Designing a minibinder against a bacterial DUF3786 protein

The target is a bacterial DUF3786 domain-containing protein: MPRIDDYIASRALAAQHLREQDPQVVAARGRAEYQICQDQEGLILSYFGRQHWINWPEVAVTYLEGEGEVPIQEQILMLHYLENTKGDPLTGETIDFRQAPGGQFYYSAFVGRAQTPLLKIFGQNLELYRQVAEHMGGELAPLGDVAATYLALPLVPITHVLWKGDEEFEPAVTILFDLSIVTHLPTEDIAAISGMSVYRLMGMARKLMAS

The starting minibinder is: MKILSEEEVEEFFEEAEEIIKKIKNPKLRRELEEWFDGLREAWIMYEQGGEDARDIFEIMFDFLKELIEELKK

A model of the two together, with the target as the first chain:
């Protein structure tokens, strides 16, 4: 069960491991941009299209521009990516969640955090999905009835695919990854970052409907 | 949109946890545990001011609350 103390401990451990590494090497490996800002070393990492600053030696994750705190769960995802990736390029081979190591064990988490909310919110309104995806900078893909790919992290594209229902078939969704994702994130984090992709869509949908 | 106090949410979390633990069907229990964990995750993001977490928290909360009320019958 998720608890703030567990997140705090996880973030601290990942930060401790990264602090011991050269930020230039970490940045190159993770396809982030090494920088020196105000006499401080760090890197700029893109996460769902937003730039984040991660400094050394503190390994603190902040937004490069703008206000607010980066949620601890997303900090952990960025730090786990940086510590796990070896820079392996995209393979071009597509997998679903169950094909990841231990995917059957984590499948209910993936369904509950990502697949079910995606279906519940957008399954009856694929045009809303398309509009939201475009506003989020998702790249539409020629899959299903509507599909979009989001670059969650530089080496982690995530693709949502949705099918409308008809008299014979219920609406359906799936989420697809490049096979290389298993070298960048542990499988539990693949479920979590999939959930974050859906959360961001929901937030954007609320903004569009409120305006 | 409901304004939920921290106390109301924590009371619901405690009640839901107890009911879910008693579910005998292991597949159903596990699925509800994962939905509940996702709800806790969204609550933690909401408390930190996460931009999108409020909407998914409210949707997931309402859904789980209705299901728990039905299981109490």
């Amino acid at each position: 069960m998720p608890r703030i103390d567990d997140y705090i401990a996880s973030r601290a451990l990942a930060a401790q491991h990264l602090r011991e590494q050269d930020p230039q090497v970490v940045a190159a490996r993770g396809r982030a941009e090494y920088q020196i800002c105000q006499d401080q070393e760090g890197l700029i990492l893109s996460y769902f299209g937003r730039q984040h600053w991660i400094n050394w030696p503190e390994v603190a994750v902040t937004y490069l521009e703008g206000e607010g705190e980066v949620p601890i769960q997303e900090q952990i995802l960025m730090l786990h990516y940086l510590e796990n990736t070896k820079g392996d390029p995209l393979t071009g081979e597509t997998i679903d969640f169950r094909q990841a190591p231990g995917g059957q064990f984590y499948y209910s988490a993936f369904v509950g955090r990502a697949q079910t909310p995606l279906l519940k919110i957008f399954g009856q309104n694929l045009e809303l999905y398309r509009q939201v995806a475009e506003h989020m900078g998702g790249e539409l893909a020629p899959l299903g009835d509507v599909a979009a790919t989001y670059l969650a992290l530089p080496l982690v594209p995530i693709t949502h695919v949705l099918w409308k229902g008809d008299e014979e078939f219920e609406p359906a969704v799936t989420i697809l990854f490049d096979l290389s994702i298993v070298t960048h994130l542990p499988t539990e984090d693949i479920a979590a970052i999939s959930g974050m992709s859906v959360y961001r869509l929901m937030g954007m949908a609320r903004k569009l409907m409120a305006s | 949109m409901k304004i939920l106090s921290e106390e109301e949410v924590e009371e619901f979390f405690e009640e839901a946890e107890e009911i879910i633990k008693k579910i005998k069907n292991p597949k159903l229990r596990r699925e509800l545990e994962e939905w509940f964990d996702g709800l806790r995750e969204a609550w933690i993001m909401y408390e930190q001011g996460g931009e999108d977490a409020r909407d998914i928290f409210e949707i997931m909360f309402d859904f789980l609350k209705e299901l728990i009320e039905e299981l109490k019958k």

Nothing here is measured; every structure and every effect on binding is predicted.

Is binding to the target diminished in the Glu34Gln/Arg54Lys variant? No, predicted binding is about the same, and the parent sequence stays. In binder helix 2, Gln34 gives up a salt bridge to target Arg113 but still touches target Ser108 and adds Ala109. Position 54, in helix 3, makes no lasting contact either way.

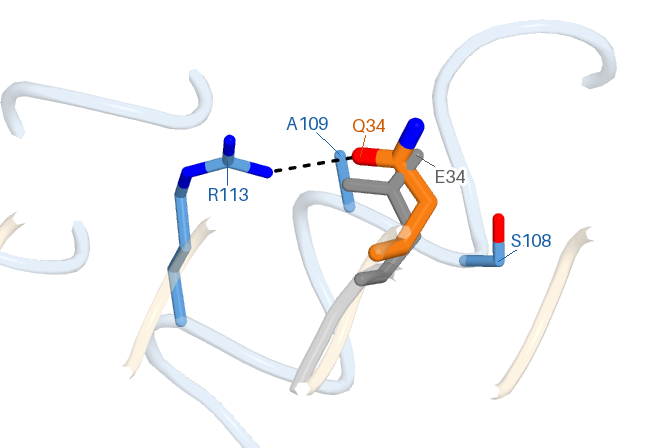
Glu34Gln beside target Ser108, Ala109 and Arg113, with the old side chain gray, the new one orange and target residues blue. Only one of the repeated predictions is pictured each time, with dashes for its possible hydrogen bonds; the text counts only contacts that most of the models share.

Would you say Arg40Gln/Glu41Asp pushes affinity up or down? Up, by prediction, and this becomes the parent sequence. The shorter Asp41 keeps the salt bridge to target Arg113, adds one to Arg3 and hydrogen-bonds to Tyr7. Binder Asp37 now pairs with both arginines too. Gln40 leaves target Met1 and Pro2, and removing a positive charge may suit this basic patch.

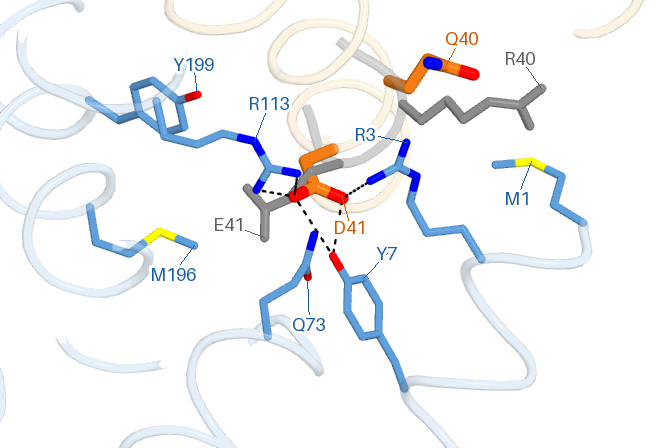
Arg40Gln/Glu41Asp with target Arg3, Tyr7, Gln73 and Arg113.

After Trp35Tyr/Gly38Glu/Asp55Leu/Ile59Glu, does the binder bind more or less avidly? Less avidly, the prediction says, and no reliable pose emerges. In the parent sequence, Trp35 rests on target Thr116 and Pro117, and Ile59 on target Met202 and Arg206. A charge at 59 could spoil that packing, but any of the four mutations might be responsible.

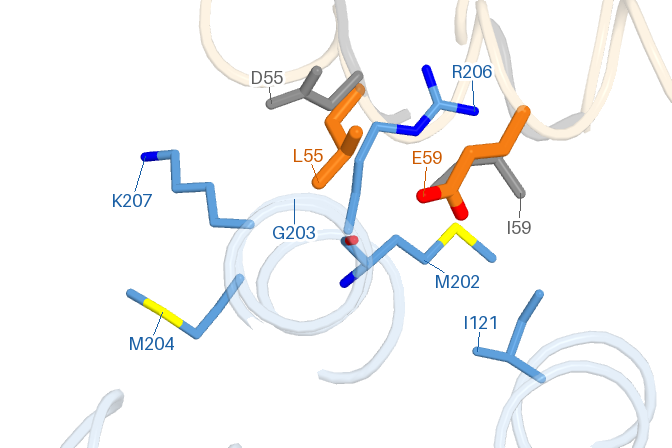
Ile59Glu and Asp55Leu laid onto the parent's pose, near target Ile121, Met202 and Arg206.

Does Glu34Asp/Phe63Gln diminish binding? Yes, modelled binding weakens, and the variant cannot be placed with confidence. Binder Glu34 otherwise lies against target Gly112, and Phe63 against target Lys120. Polar glutamine may be a poorer partner for the lysine's hydrocarbon stem.

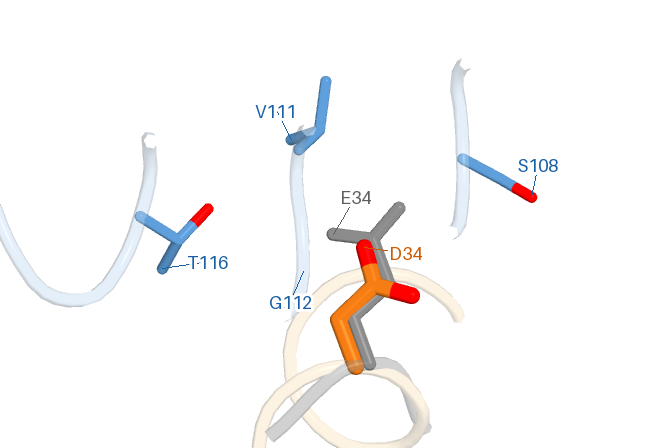
Glu34Asp laid onto the parent's pose, near target Ser108, Gly112 and Thr116.

Which way do you think Ile56Met/Phe63Val moves affinity? Up, as computed, and both helix 3 mutations are carried forward. Met56 still meets target Tyr199, and Val63 still meets target Lys120, so that contact needs no aromatic ring. Binder Asp55 gains a salt bridge to target Arg206, while Glu51 and Asp52 lose theirs to target Arg50 and Lys207. These exchanges do not clearly explain the gain.

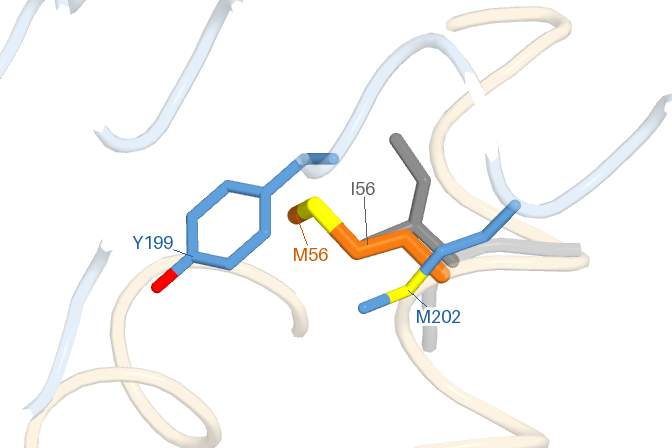
Ile56Met with target Tyr199 and Met202.

With Asp37Asn/Gln48Met, is the target held more or less avidly? Far less avidly, by prediction. Neutral Asn37 loses the salt bridges to target Arg3 and Arg113. Met48 still touches target Pro71 but loses glutamine's hydrogen bond to the target Ile72 backbone. Either polar loss could matter.

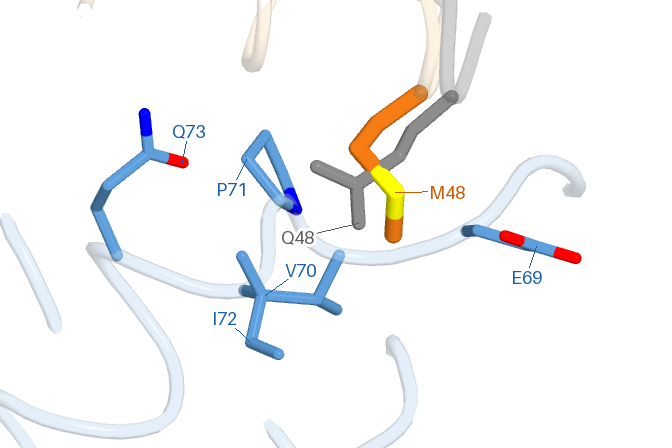
Gln48Met with target Glu69, Pro71 and Ile72.

Is binding diminished in the Glu34Asn/Met60Tyr variant? No, it is predicted to be enhanced, giving a new parent sequence. Tyr60 keeps methionine's contacts with target Tyr199 and Met202 and also reaches Pro117, so its ring may fill this nonpolar surface better. Asn34 retains only target Gly112, and binder Asp37 loses its bridge to target Arg113.

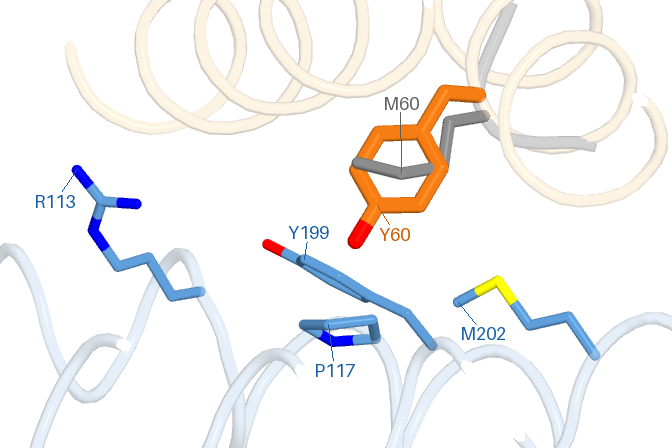
Met60Tyr with target Arg113, Pro117, Tyr199 and Met202.

What is your guess for Asn34His/Ile59Asn, affinity up or down? Sharply down, as modelled. His34 hydrogen-bonds to target Ser108 and Asn59 to target Lys120, but position 59 no longer packs against target Ile121 or Arg206. New hydrogen bonds may not repay lost nonpolar contact, since polar groups must shed water to form them.

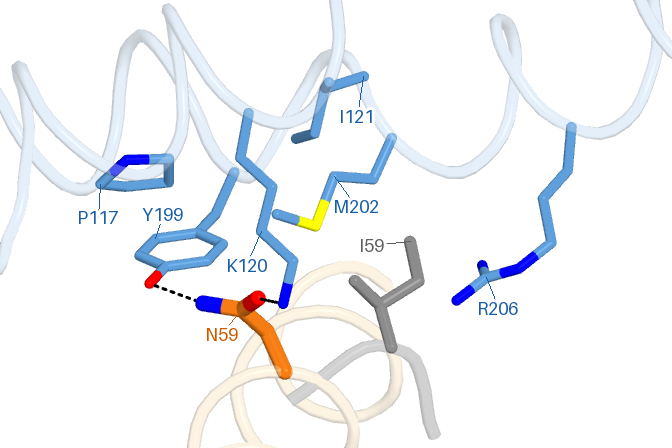
Ile59Asn with target Lys120, Ile121 and Met202.

After Asp37Gln/Gln48Met, does the binder bind more or less avidly? Much less avidly in the prediction, with no dependable pose. The mutations remove the charge that pairs with target Arg3 and the amide that bonds to the target Ile72 backbone. These positions again change together, so their effects cannot be separated.

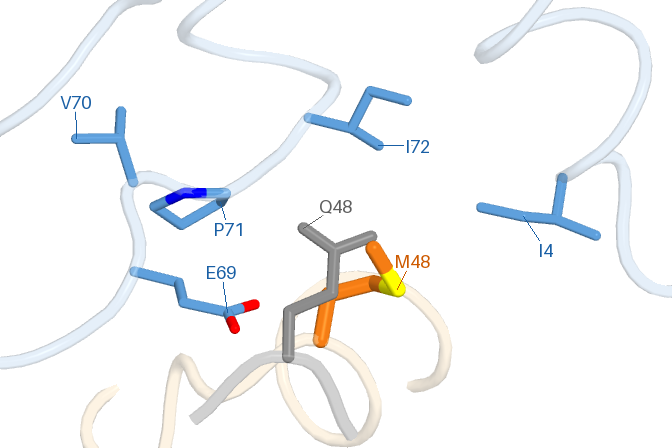
Gln48Met with target Ile4, Pro71 and Ile72.

Does Trp35Gln/Asp37Asn diminish binding? Yes, computed binding falls steeply. Gln35 only grazes target Gly112, whereas tryptophan lies across target Thr116, Pro117 and Lys120. Asn37 replaces the salt bridge to target Arg3 with a hydrogen bond. Lost bulk, lost charge or both could be the cause.

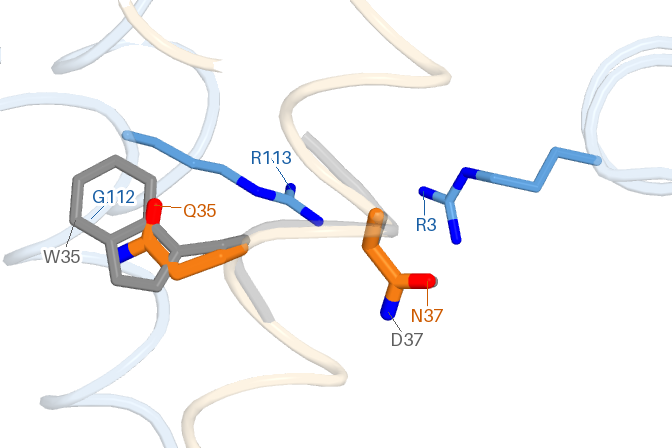
Trp35Gln/Asp37Asn near target Arg3, Gly112 and Arg113, with the parent laid onto the new pose.

Do you expect Trp35Gln/Gly38Ala/Ile44Leu/Asp52Glu to push affinity up or down? Up, by a large predicted margin, and all four enter the parent sequence. Gln35 hydrogen-bonds to the target Gly112 backbone, and Ala38, a better helix former than glycine, touches target Arg113. Leu44 adds target Gln73 to its contacts with Arg3, Ile4 and Tyr7, while the longer Glu52 reaches a salt bridge with target Arg200. No single mutation can claim the gain, but the presence of Gln35 suggests that Asp37Asn contributes to the previous trial's loss.

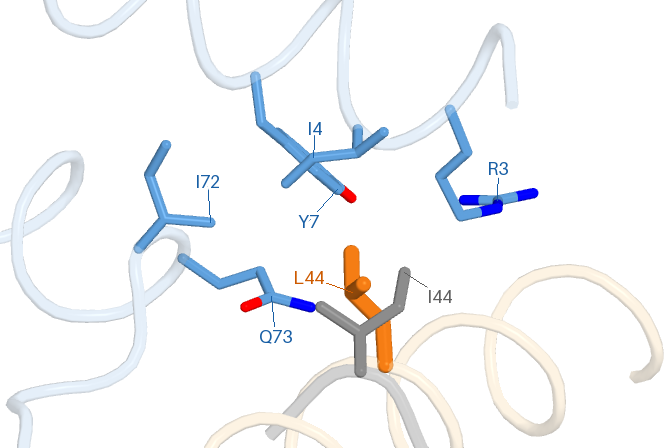
Ile44Leu with target Arg3, Ile4, Tyr7 and Gln73.

Does Ile59Val/Asp62Glu make binding more or less avid? Apparently neither; modelled binding looks unchanged, and the pair is not kept. The smaller Val59 preserves the nonpolar contact with target Pro117 and Ile121, and either acid at 62 only brushes target Lys120.

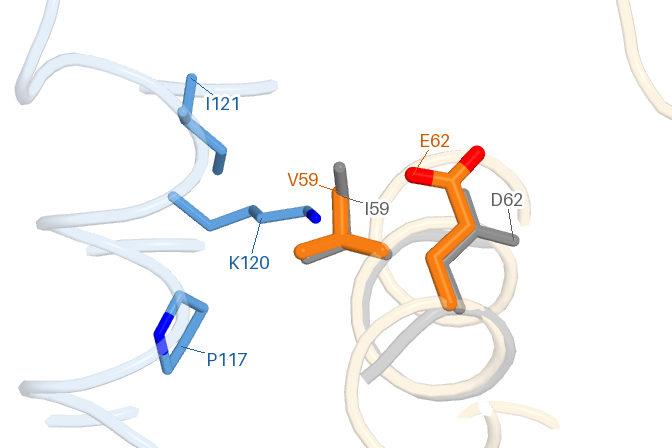
Ile59Val/Asp62Glu with target Pro117, Lys120 and Ile121.

Is binding diminished in the Asp55Leu/Ile59Val variant? Yes, it is predicted to weaken. Leu55 still lies against target Met202 and Arg206 but cannot form the salt bridge to that arginine. Binder Glu52 also loses target Arg200, and binder Tyr60 loses target Tyr199. Since Val59 keeps its contacts and appears tolerated in the previous trial, Leu55 is the likelier cause.

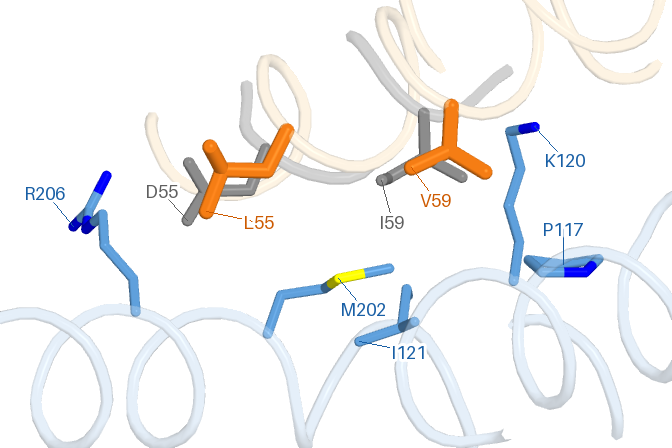
Asp55Leu/Ile59Val with target Pro117, Ile121, Met202 and Arg206.

In your view, does Gln40Asn/Ala53Thr send affinity up or down? Far down, as computed. Asn40 leaves target Arg3 to bond with the Pro2 backbone, while Thr53 touches target Tyr199 as alanine does. Binder Leu44 loses target Ile4 and Gln73, hinting that these modest substitutions disturb how helix 2 sits.

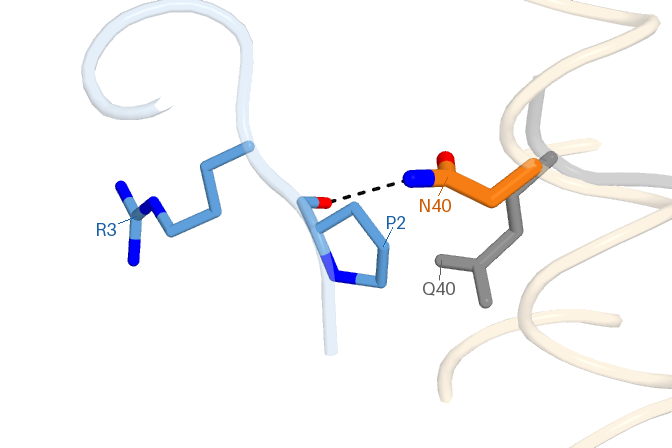
Gln40Asn with target Pro2 and Arg3.

After Asp55Leu/Lys72Leu, is the target bound more or less avidly? Less avidly, the prediction suggests. Leu55 keeps target Met202 but loses Arg206 altogether, and binder Gln35 loses its bond to target Gly112. Binder position 72 has no stable contact before or after, which again points toward the missing acid at 55.

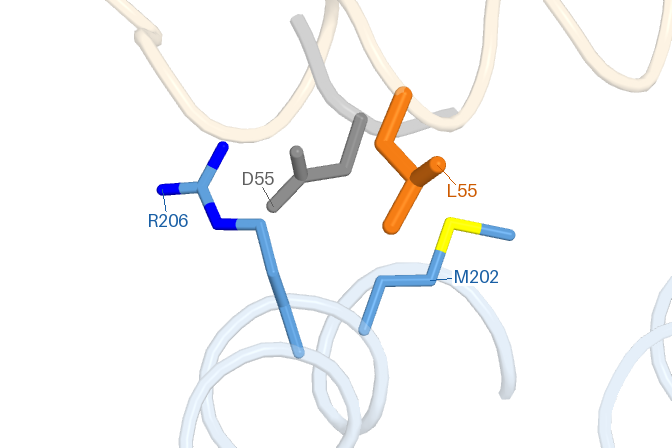
Asp55Leu with target Met202 and Arg206.

Does Arg30Glu/Glu31Arg/Asp41Pro/Ala53Ile diminish binding? Yes, predicted binding drops, and the binder docks differently. Asp41's network with target Arg3, Tyr7 and Arg113 is gone, and Pro41 sits instead by target Tyr199, Met202 and Gly203. Binder Glu30 now meets target Glu67. Proline lacks the charge and tends to distort helices, making it a plausible, though unproven, cause.

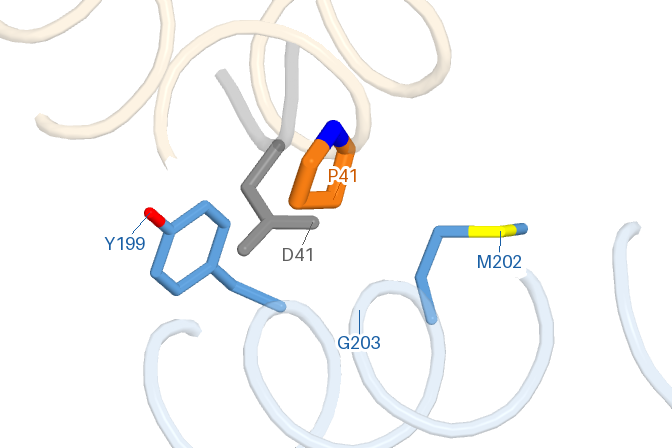
Asp41Pro near target Tyr199, Met202 and Gly203, with the parent laid onto the new pose.

Would you say Asp62Glu/Val63Ile pushes affinity up or down? Neither direction, it seems from the prediction, so the parent sequence stands. Ile63 adds target Pro117 to its contacts with Thr116 and Lys120 without evident benefit, and Glu62 scarcely reaches target Lys120.

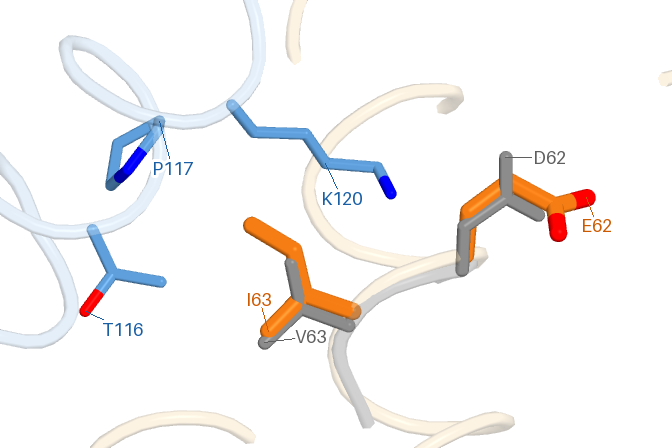
Asp62Glu/Val63Ile with target Thr116, Pro117 and Lys120.

The best design, predicted to bind far better than the start and in a confident pose, carries Glu34Asn/Trp35Gln/Gly38Ala/Arg40Gln/Glu41Asp/Ile44Leu/Asp52Glu/Ile56Met/Met60Tyr/Phe63Val. Its sequence is: MKILSEEEVEEFFEEAEEIIKKIKNPKLRRELENQFDALQDAWLMYEQGGEEARDMFEIYFDVLKELIEELKK

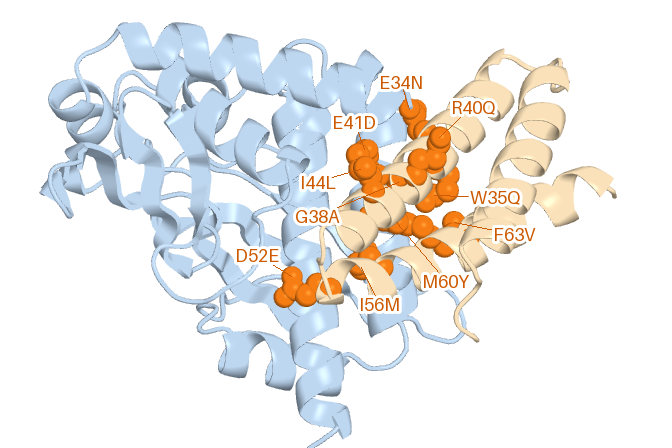
The final complex, with the target pale blue, the binder pale orange and side chains that differ from the start as orange spheres.

The predictions favor a binder that meets this target's arginines with acids: Asp37 and Asp41 for target Arg3, Asp41 also for Arg113, Glu52 for Arg200 and Asp55 for Arg206. They also favor nonpolar packing, with binder Leu44 against target Ile4 and Tyr7, and Met45 against target Pro71 and Met196. On helix 3, Met56, Tyr60 and isoleucine or valine at 59 cover the target surface formed by Pro117, Ile121, Tyr199 and Met202, while valine or isoleucine at 63 meets target Lys120. Binder amides Asn34, Gln35 and Gln48 hydrogen-bond to target Ser108, Gly112 and Ile72, respectively.

The predictions disfavor variants that neutralize binder position 37 or 55, make 59 polar, put proline at 41 or methionine at 48, or combine Asn40 with Thr53. Because every trial changes several residues, each of these preferences remains an inference.